# Swapping residues on a nanobody against an archaeal Brix domain protein

The target was a Brix domain-containing protein from a Micrarchaeota archaeon.

Target sequence: MITTSRYPSAKTRELAKRIAGKLRTFYVARGKKTIDGIAGHARKKGESEIIVIEEKDGIPEFASAIEVSETGKWKWARRTPVSEYAV

Starting nanobody, numbered sequentially along the chain: QVQLQESGGGLVQAGGSLRLSCAASGTISLIIETGWYRQAPGKERELVAGITFGGSTNYADSVKGRFTISRDNAKNTVYLQMNSLKPEDTAVYYCAVEKLVLGRPLKTVTYWGQGTQVTVSS

Here is the predicted structure of the unmutated complex.
Amino acid sequence: MITTSRYPSAKTRELAKRIAGKLRTFYVARGKKTIDGIAGHARKKGESEIIVIEEKDGIPEFASAIEVSETGKWKWARRTPVSEYAV
Amino acid sequence: QVQLQESGGGLVQAGGSLRLSCAASGTISLIIETGWYRQAPGKERELVAGITFGGSTNYADSVKGRFTISRDNAKNTVYLQMNSLKPEDTAVYYCAVEKLVLGRPLKTVTYWGQGTQVTVSS
């Protein structure tokens, strides 16, 4: 399951949707949901991992993973920077 | 970069069982699919089993009902349980990871293990 930080820019939303397509999973709009709310939604869908696309000043910077157990408990896992390589 | 280490191969009698392991290390986030492939002498490499980001599994018809792929996310390890082995299953078995790399543009990269020999005697 892929989502964003709260109040995402269009760039961040579009990147999150593209990542969801590449991972063959679904995108969920963040809205005002808490992490507990998102983890509960992931549990209902049988998902064990959530990727949150985070931004700074409207620019996507990180993909942060949340691990969701079969009991619905969750924790932050790893954080992967968005690469800016351009040639 | 992703490094893959296969283990669990060897010599086994027909009808026997083996469990292959693929331990991943390095930058292991955003894995699209992990798969087991095999290549017998004189044949092309073929997909045996795969497991996706969401946990969906797929199998070659020749191994359905005999082989099971599973994943332990805490250990970053994918397993192939091989039961009811046949001489036709003799091959080098490779683990492969298809990974999404975040960038502009987004890229998909495939990493391969070194392979482990499985030999099934009659």

All structures and binding effects here were predicted by computation, not measured in a laboratory.

## 1. Glu33Trp

Glu33Trp, in CDR1, sent predicted binding sharply down. The glutamate had formed a salt bridge with the target's Arg24, whereas the tryptophan variant could not be placed reliably on the target. Trading a complementary charge for a bulky ring probably cost both the pairing and the local fit. Glu33 stayed.

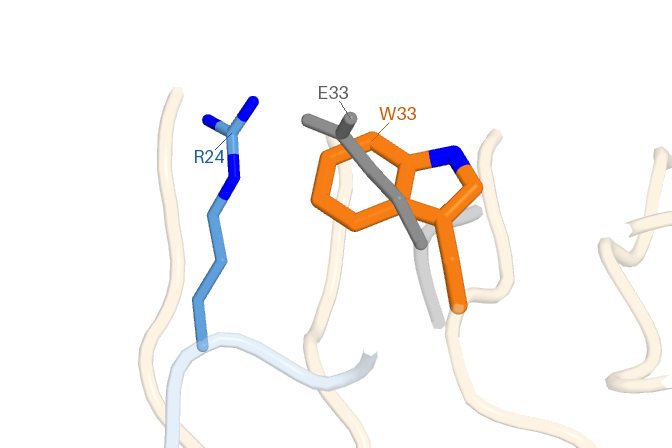
Glu33Trp beside Arg24, with the old side chain gray, the new one orange and target residues blue. Only one of the repeated predictions is pictured each time, with dashes for its possible hydrogen bonds; the text goes by what most predictions agree on, which may be fewer bonds.

## 2. Leu102Asn

Relative to the parent sequence, Leu102Asn in CDR3 greatly weakened the predicted association. The leucine had rested against the target's Ile19 and Val82, and with asparagine no convincing binding mode emerged. Those hydrocarbon side chains offer an amide no hydrogen bonds to replace the ones it makes with water, which likely explained the loss. Leu102 was retained.

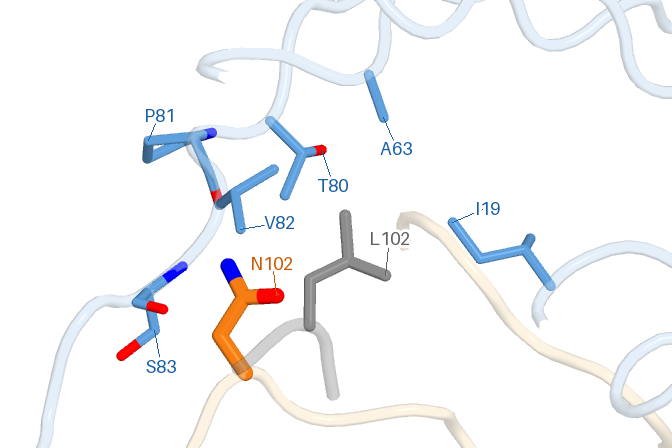
Leu102Asn laid onto the parent's pose, near the target's Ile19 and Val82.

## 3. Arg104Ala

Introducing Arg104Ala in CDR3 raised predicted binding. The arginine had only grazed the target's Ser83, Glu84 and Tyr85, and the alanine made no lasting contact. The nanobody's Leu106 also lost touch with target Leu15, so the contacts did not explain the gain. Perhaps a long, flexible, charged side chain had cost more than it contributed. Ala104 joined the parent sequence.

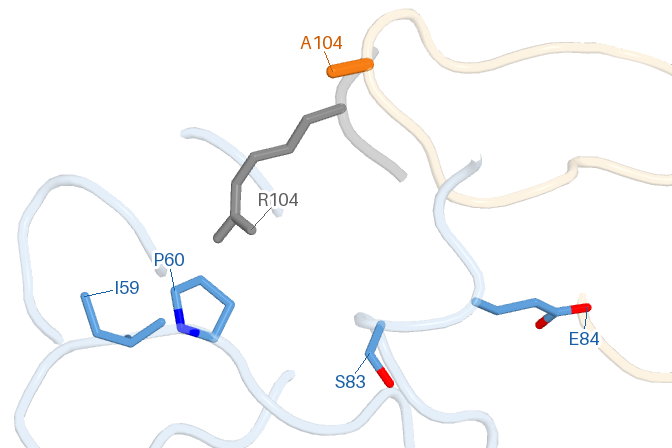
Arg104Ala near the target's Ser83 and Glu84.

## 4. Leu106Arg

In the Leu106Arg variant, the nanobody's modelled hold on the target was far weaker. This CDR3 leucine had lain against the target's Arg18 and Lys22, presumably along their hydrocarbon stems. With arginine, the complex had no dependable arrangement, plausibly because the swap set a positive charge beside two others. The swap was dropped.

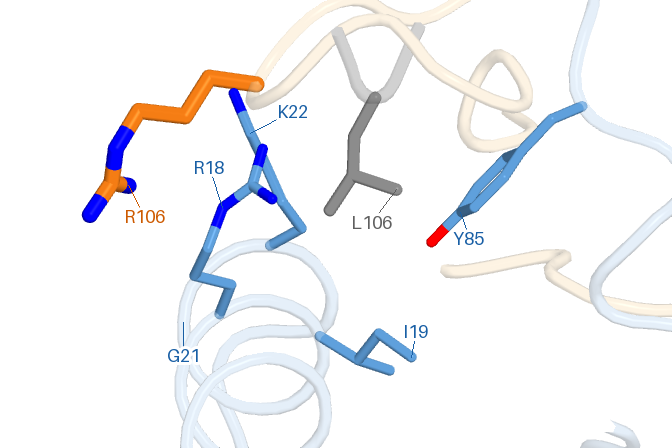
Leu106Arg laid onto the parent's pose, near the target's Arg18, Ile19 and Lys22.

## 5. Leu106Tyr

What Leu106Tyr did to predicted binding was reduce it severely. Leucine's packing against target Arg18 and Lys22 again gave way to an uncertain placement. Tyrosine is uncharged, so repulsion could not account for both results. More likely, this spot on the target helix suited a compact aliphatic group, and Leu106 remained.

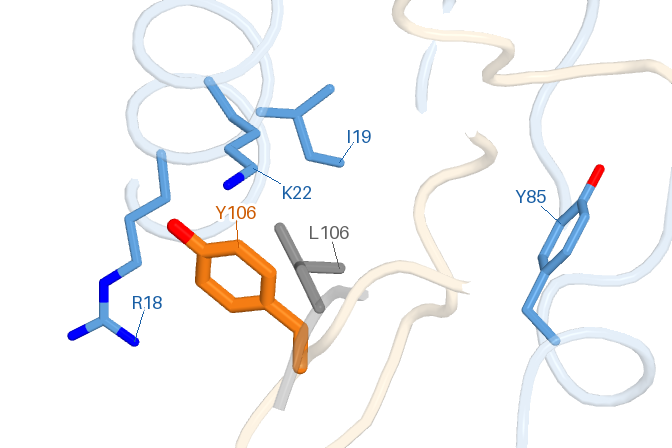
Leu106Tyr beside the target's Arg18, Ile19 and Lys22.

## 6. Ser29Met

With Ser29Met in CDR1, predicted binding went up. The serine had hydrogen-bonded to the target's Thr80. Methionine gave up that bond but spread across the target's strands, touching Ile51, Ala63, Ser64, Ala65, Arg78, Arg79 and Thr80. Its flexible, nonpolar chain apparently covered surface that serine could not reach. Met29 was carried forward.

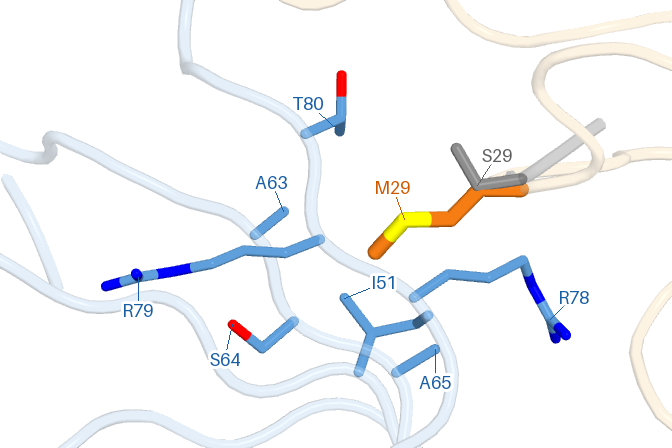
Ser29Met among the target's Ile51, Ala63, Ala65, Arg78 and Thr80.

## 7. Leu100Val

Compared with the parent sequence, Leu100Val in CDR3 weakened the computed association. Leucine had touched the target's Ile19, Lys22 and Leu23, while the shorter valine missed Ile19. CDR1 shifted too: Met29 and Leu30 gained contact with target Tyr85, but Met29 left target Ser64 and Ile28 lost its backbone hydrogen bond to target Arg78. Leucine's extra reach probably mattered, and it was kept.

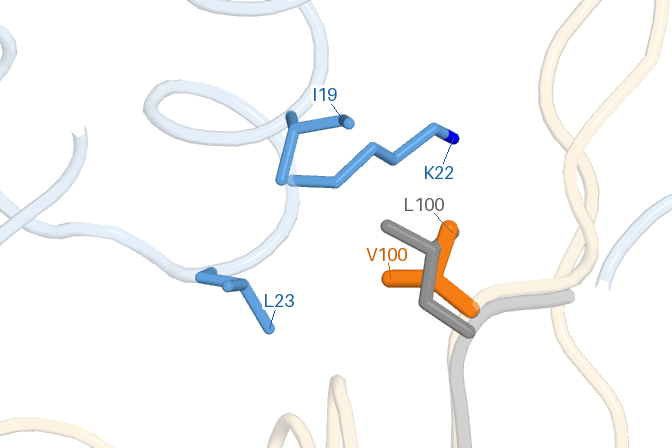
Leu100Val against the target's Ile19, Lys22 and Leu23.

## 8. Leu106Tyr

Introducing Leu106Tyr into the parent sequence that now carried Met29 lowered predicted binding steeply. Here the leucine had been nestled against target Arg18 and Ile19, and the tyrosine variant once more found no trustworthy position. The repeat supported the idea that a rigid ring fitted this site poorly. Leu106 stayed.

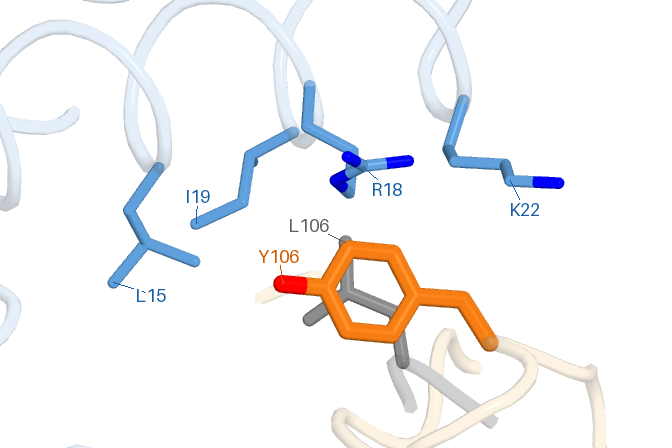
Leu106Tyr near the target's Leu15, Arg18, Ile19 and Lys22.

## 9. Phe53Asn

In the Phe53Asn variant, the predicted grip was weaker. The CDR2 ring had covered the target's Leu23, Thr25, Glu49 and Ile51, whereas asparagine merely brushed the first two. Ile32 also came away from target Leu23, Glu33 lost its salt bridge, and framework Asn73 lost a hydrogen bond to target Ser48. The ring seemed to seat this whole side of the nanobody, and it was retained.

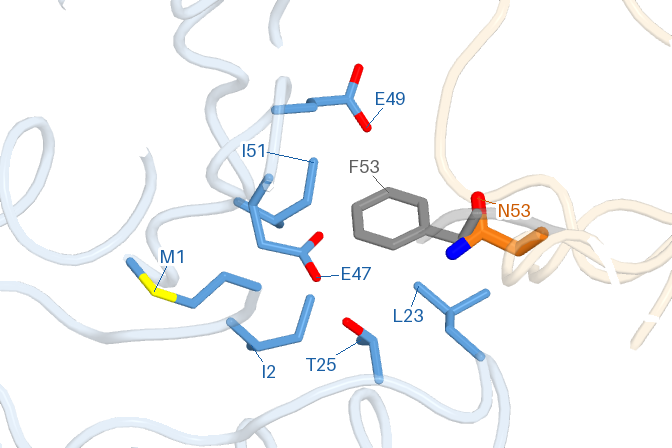
Phe53Asn near the target's Leu23, Thr25, Glu49 and Ile51.

## 10. Lys99Arg

The computed effect of Lys99Arg, in CDR3, was to improve binding. Lysine had made no persistent contact, but arginine lay against the target's Tyr85 and hydrogen-bonded to the backbone of its Val87. In CDR1, Ile28 switched its backbone hydrogen bond from target Arg78 to Tyr85, and Met29 both packed against and hydrogen-bonded to that tyrosine. Since the charge was unchanged, the flat guanidinium group, with its extra donors, probably made the difference by securing the target's C-terminal end. Arg99 entered the parent sequence.

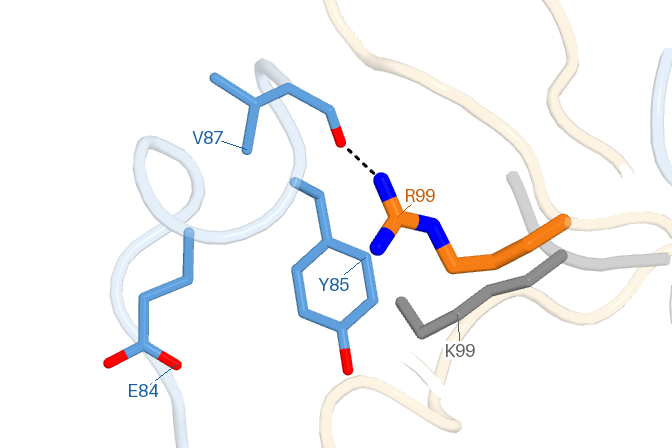
Lys99Arg beside the target's Tyr85 and Val87.

## 11. Phe53Tyr

With Phe53Tyr, predicted binding essentially stayed put. Tyrosine preserved the packing on target Leu23, Thr25 and Ile51, lost contact with Ile2, and hydrogen-bonded to Glu49. Elsewhere, Arg99 gained a bond to the backbone of target Tyr85, while Met29 left target Thr80 and the Glu33 salt bridge disappeared. Gains and losses appeared to cancel, suggesting that the ring mattered more than the hydroxyl. Phe53 remained.

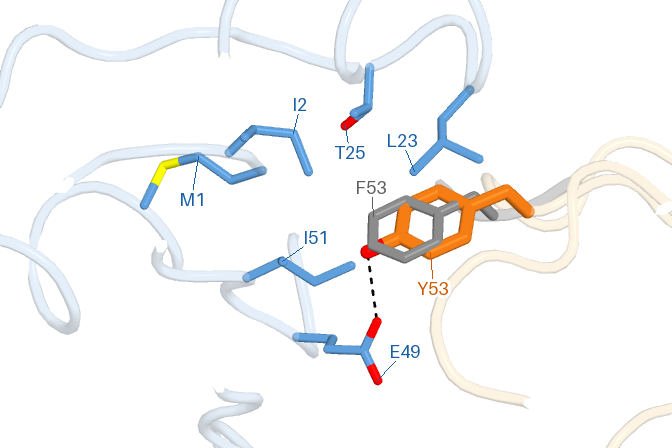
Phe53Tyr among the target's Ile2, Leu23, Thr25, Glu49 and Ile51.

## 12. Leu30Phe

Relative to the parent sequence, Leu30Phe in CDR1 strengthened the modelled association. Leucine had touched the target's Ile51 and Tyr85; phenylalanine kept both and added Ile19, Ile53 and Ala63. The larger ring seemed to fill spare room in a hydrophobic hollow between the target's helix and strands. Phe30 was carried forward.

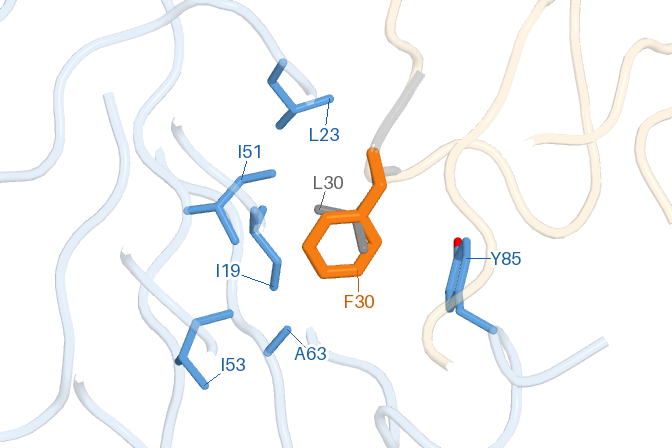
Leu30Phe among the target's Ile19, Ile51, Ile53, Ala63 and Tyr85.

## 13. Arg99Gly

Introducing Arg99Gly lowered predicted binding greatly. Glycine made neither of the arginine's contacts with target Tyr85 and Val87, and Ile28 and Met29 let go of Tyr85 as well. These were the contacts that had arrived with Lys99Arg, reinforcing the inference that arginine organized them. Glycine may also have loosened the base of CDR3. Arg99 was kept.

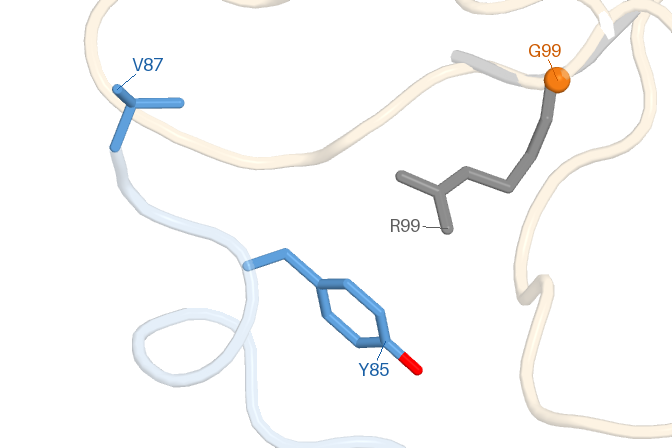
Arg99Gly beside the target's Tyr85 and Val87.

## 14. Val101Ile

In the Val101Ile variant, the predicted hold was about the same. Both CDR3 side chains rested on the target's Ala86 and Val87, so the extra carbon apparently found little more to cover. The nanobody's Asn76 gained a hydrogen bond to target Arg78 and Leu100 touched target Leu23, without evident benefit. Val101 stayed.

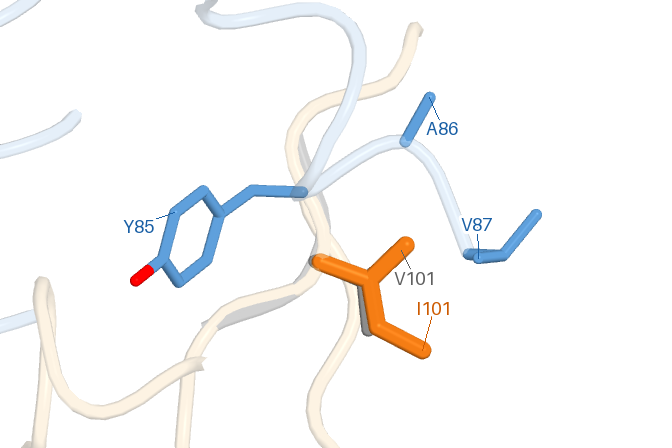
Val101Ile near the target's Tyr85, Ala86 and Val87.

## 15. Ile32Tyr

What Ile32Tyr did to computed binding was cut it sharply. The CDR1 isoleucine had touched only target Leu23, while tyrosine reached Lys22 and Arg24 as well. The broader contact did not explain the decline, though the ring may have crowded the end of the target helix. Ile32 was retained.

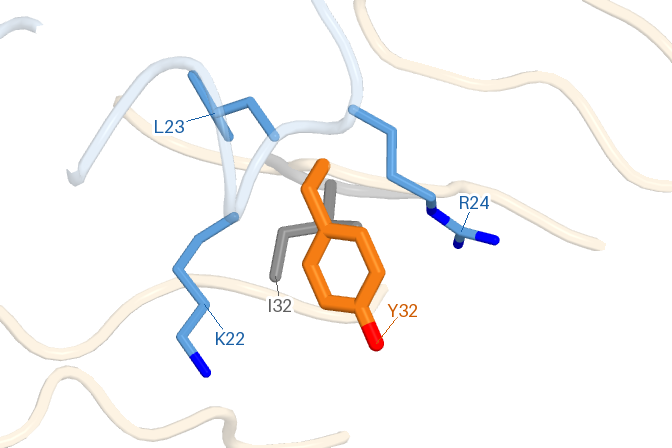
Ile32Tyr against the target's Lys22, Leu23 and Arg24.

## 16. Leu102Tyr

With Leu102Tyr, predicted binding fell a long way. Tyrosine kept leucine's packing on target Val82 and Tyr85 and the backbone-to-backbone hydrogen bond with Tyr85, but touched Leu15 instead of Ile19. Arg99 gained a bond to the target's Tyr85 backbone, while Ile28 lost its bond to that residue and Met29 left target Thr80. Together with the asparagine result, this suggested a site needing both nonpolar character and leucine's shape. The swap was not adopted.

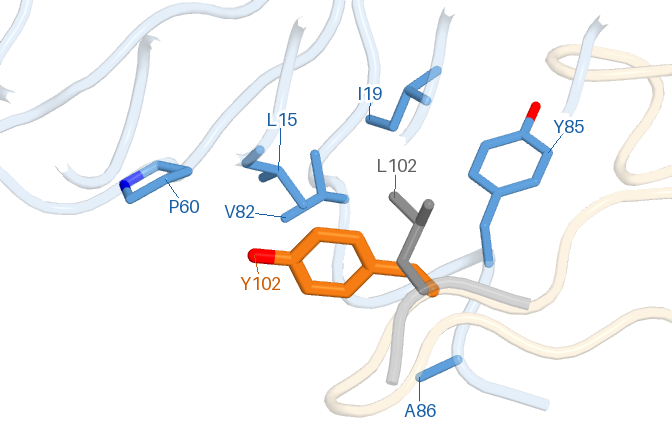
Leu102Tyr among the target's Leu15, Ile19, Val82 and Tyr85.

## What the predictions favored

The best design came from candidate 12 and combined Ser29Met, Leu30Phe, Lys99Arg and Arg104Ala. It was predicted to bind far better than the starting nanobody, with a confidently modelled interface.

Final sequence: QVQLQESGGGLVQAGGSLRLSCAASGTIMFIIETGWYRQAPGKERELVAGITFGGSTNYADSVKGRFTISRDNAKNTVYLQMNSLKPEDTAVYYCAVERLVLGAPLKTVTYWGQGTQVTVSS

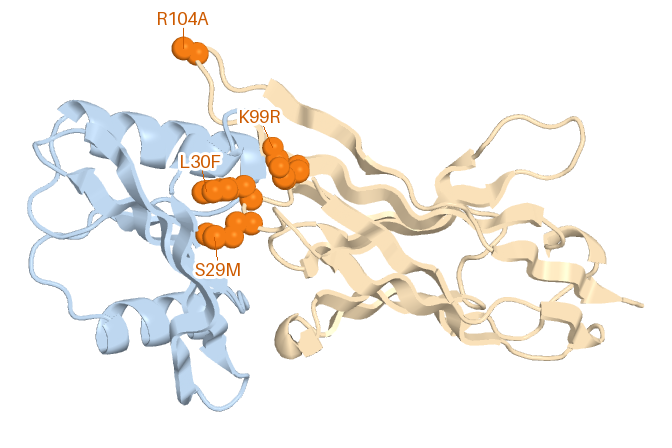
The final complex, with the target pale blue, the nanobody pale orange and side chains that differ from the start as orange spheres.

The predictions favored well-fitted nonpolar side chains on the surface formed by the target's helix and strands. That meant a long, flexible methionine at nanobody position 29, phenylalanine at 30, and a ring at 53, where phenylalanine and tyrosine fared alike. Along the helix, they favored isoleucine at 32 and leucines at 100, 102 and 106.

The preferred polar groups had specific partners. Glu33 faced the target's Arg24, and Arg99 engaged its C-terminal end, where Tyr85 met both CDR1 and CDR3. Position 101 accepted valine or isoleucine, and peripheral position 104 did better with alanine than arginine.

The swaps to avoid were those that put bulky rings at 32, 33, 102 or 106, asparagine at 53 or 102, valine at 100, glycine at 99, or arginine at 106 beside the target's Arg18 and Lys22. Added bulk was predicted to help where there seemed to be room to fill, and touching more target residues was no guarantee of a better design.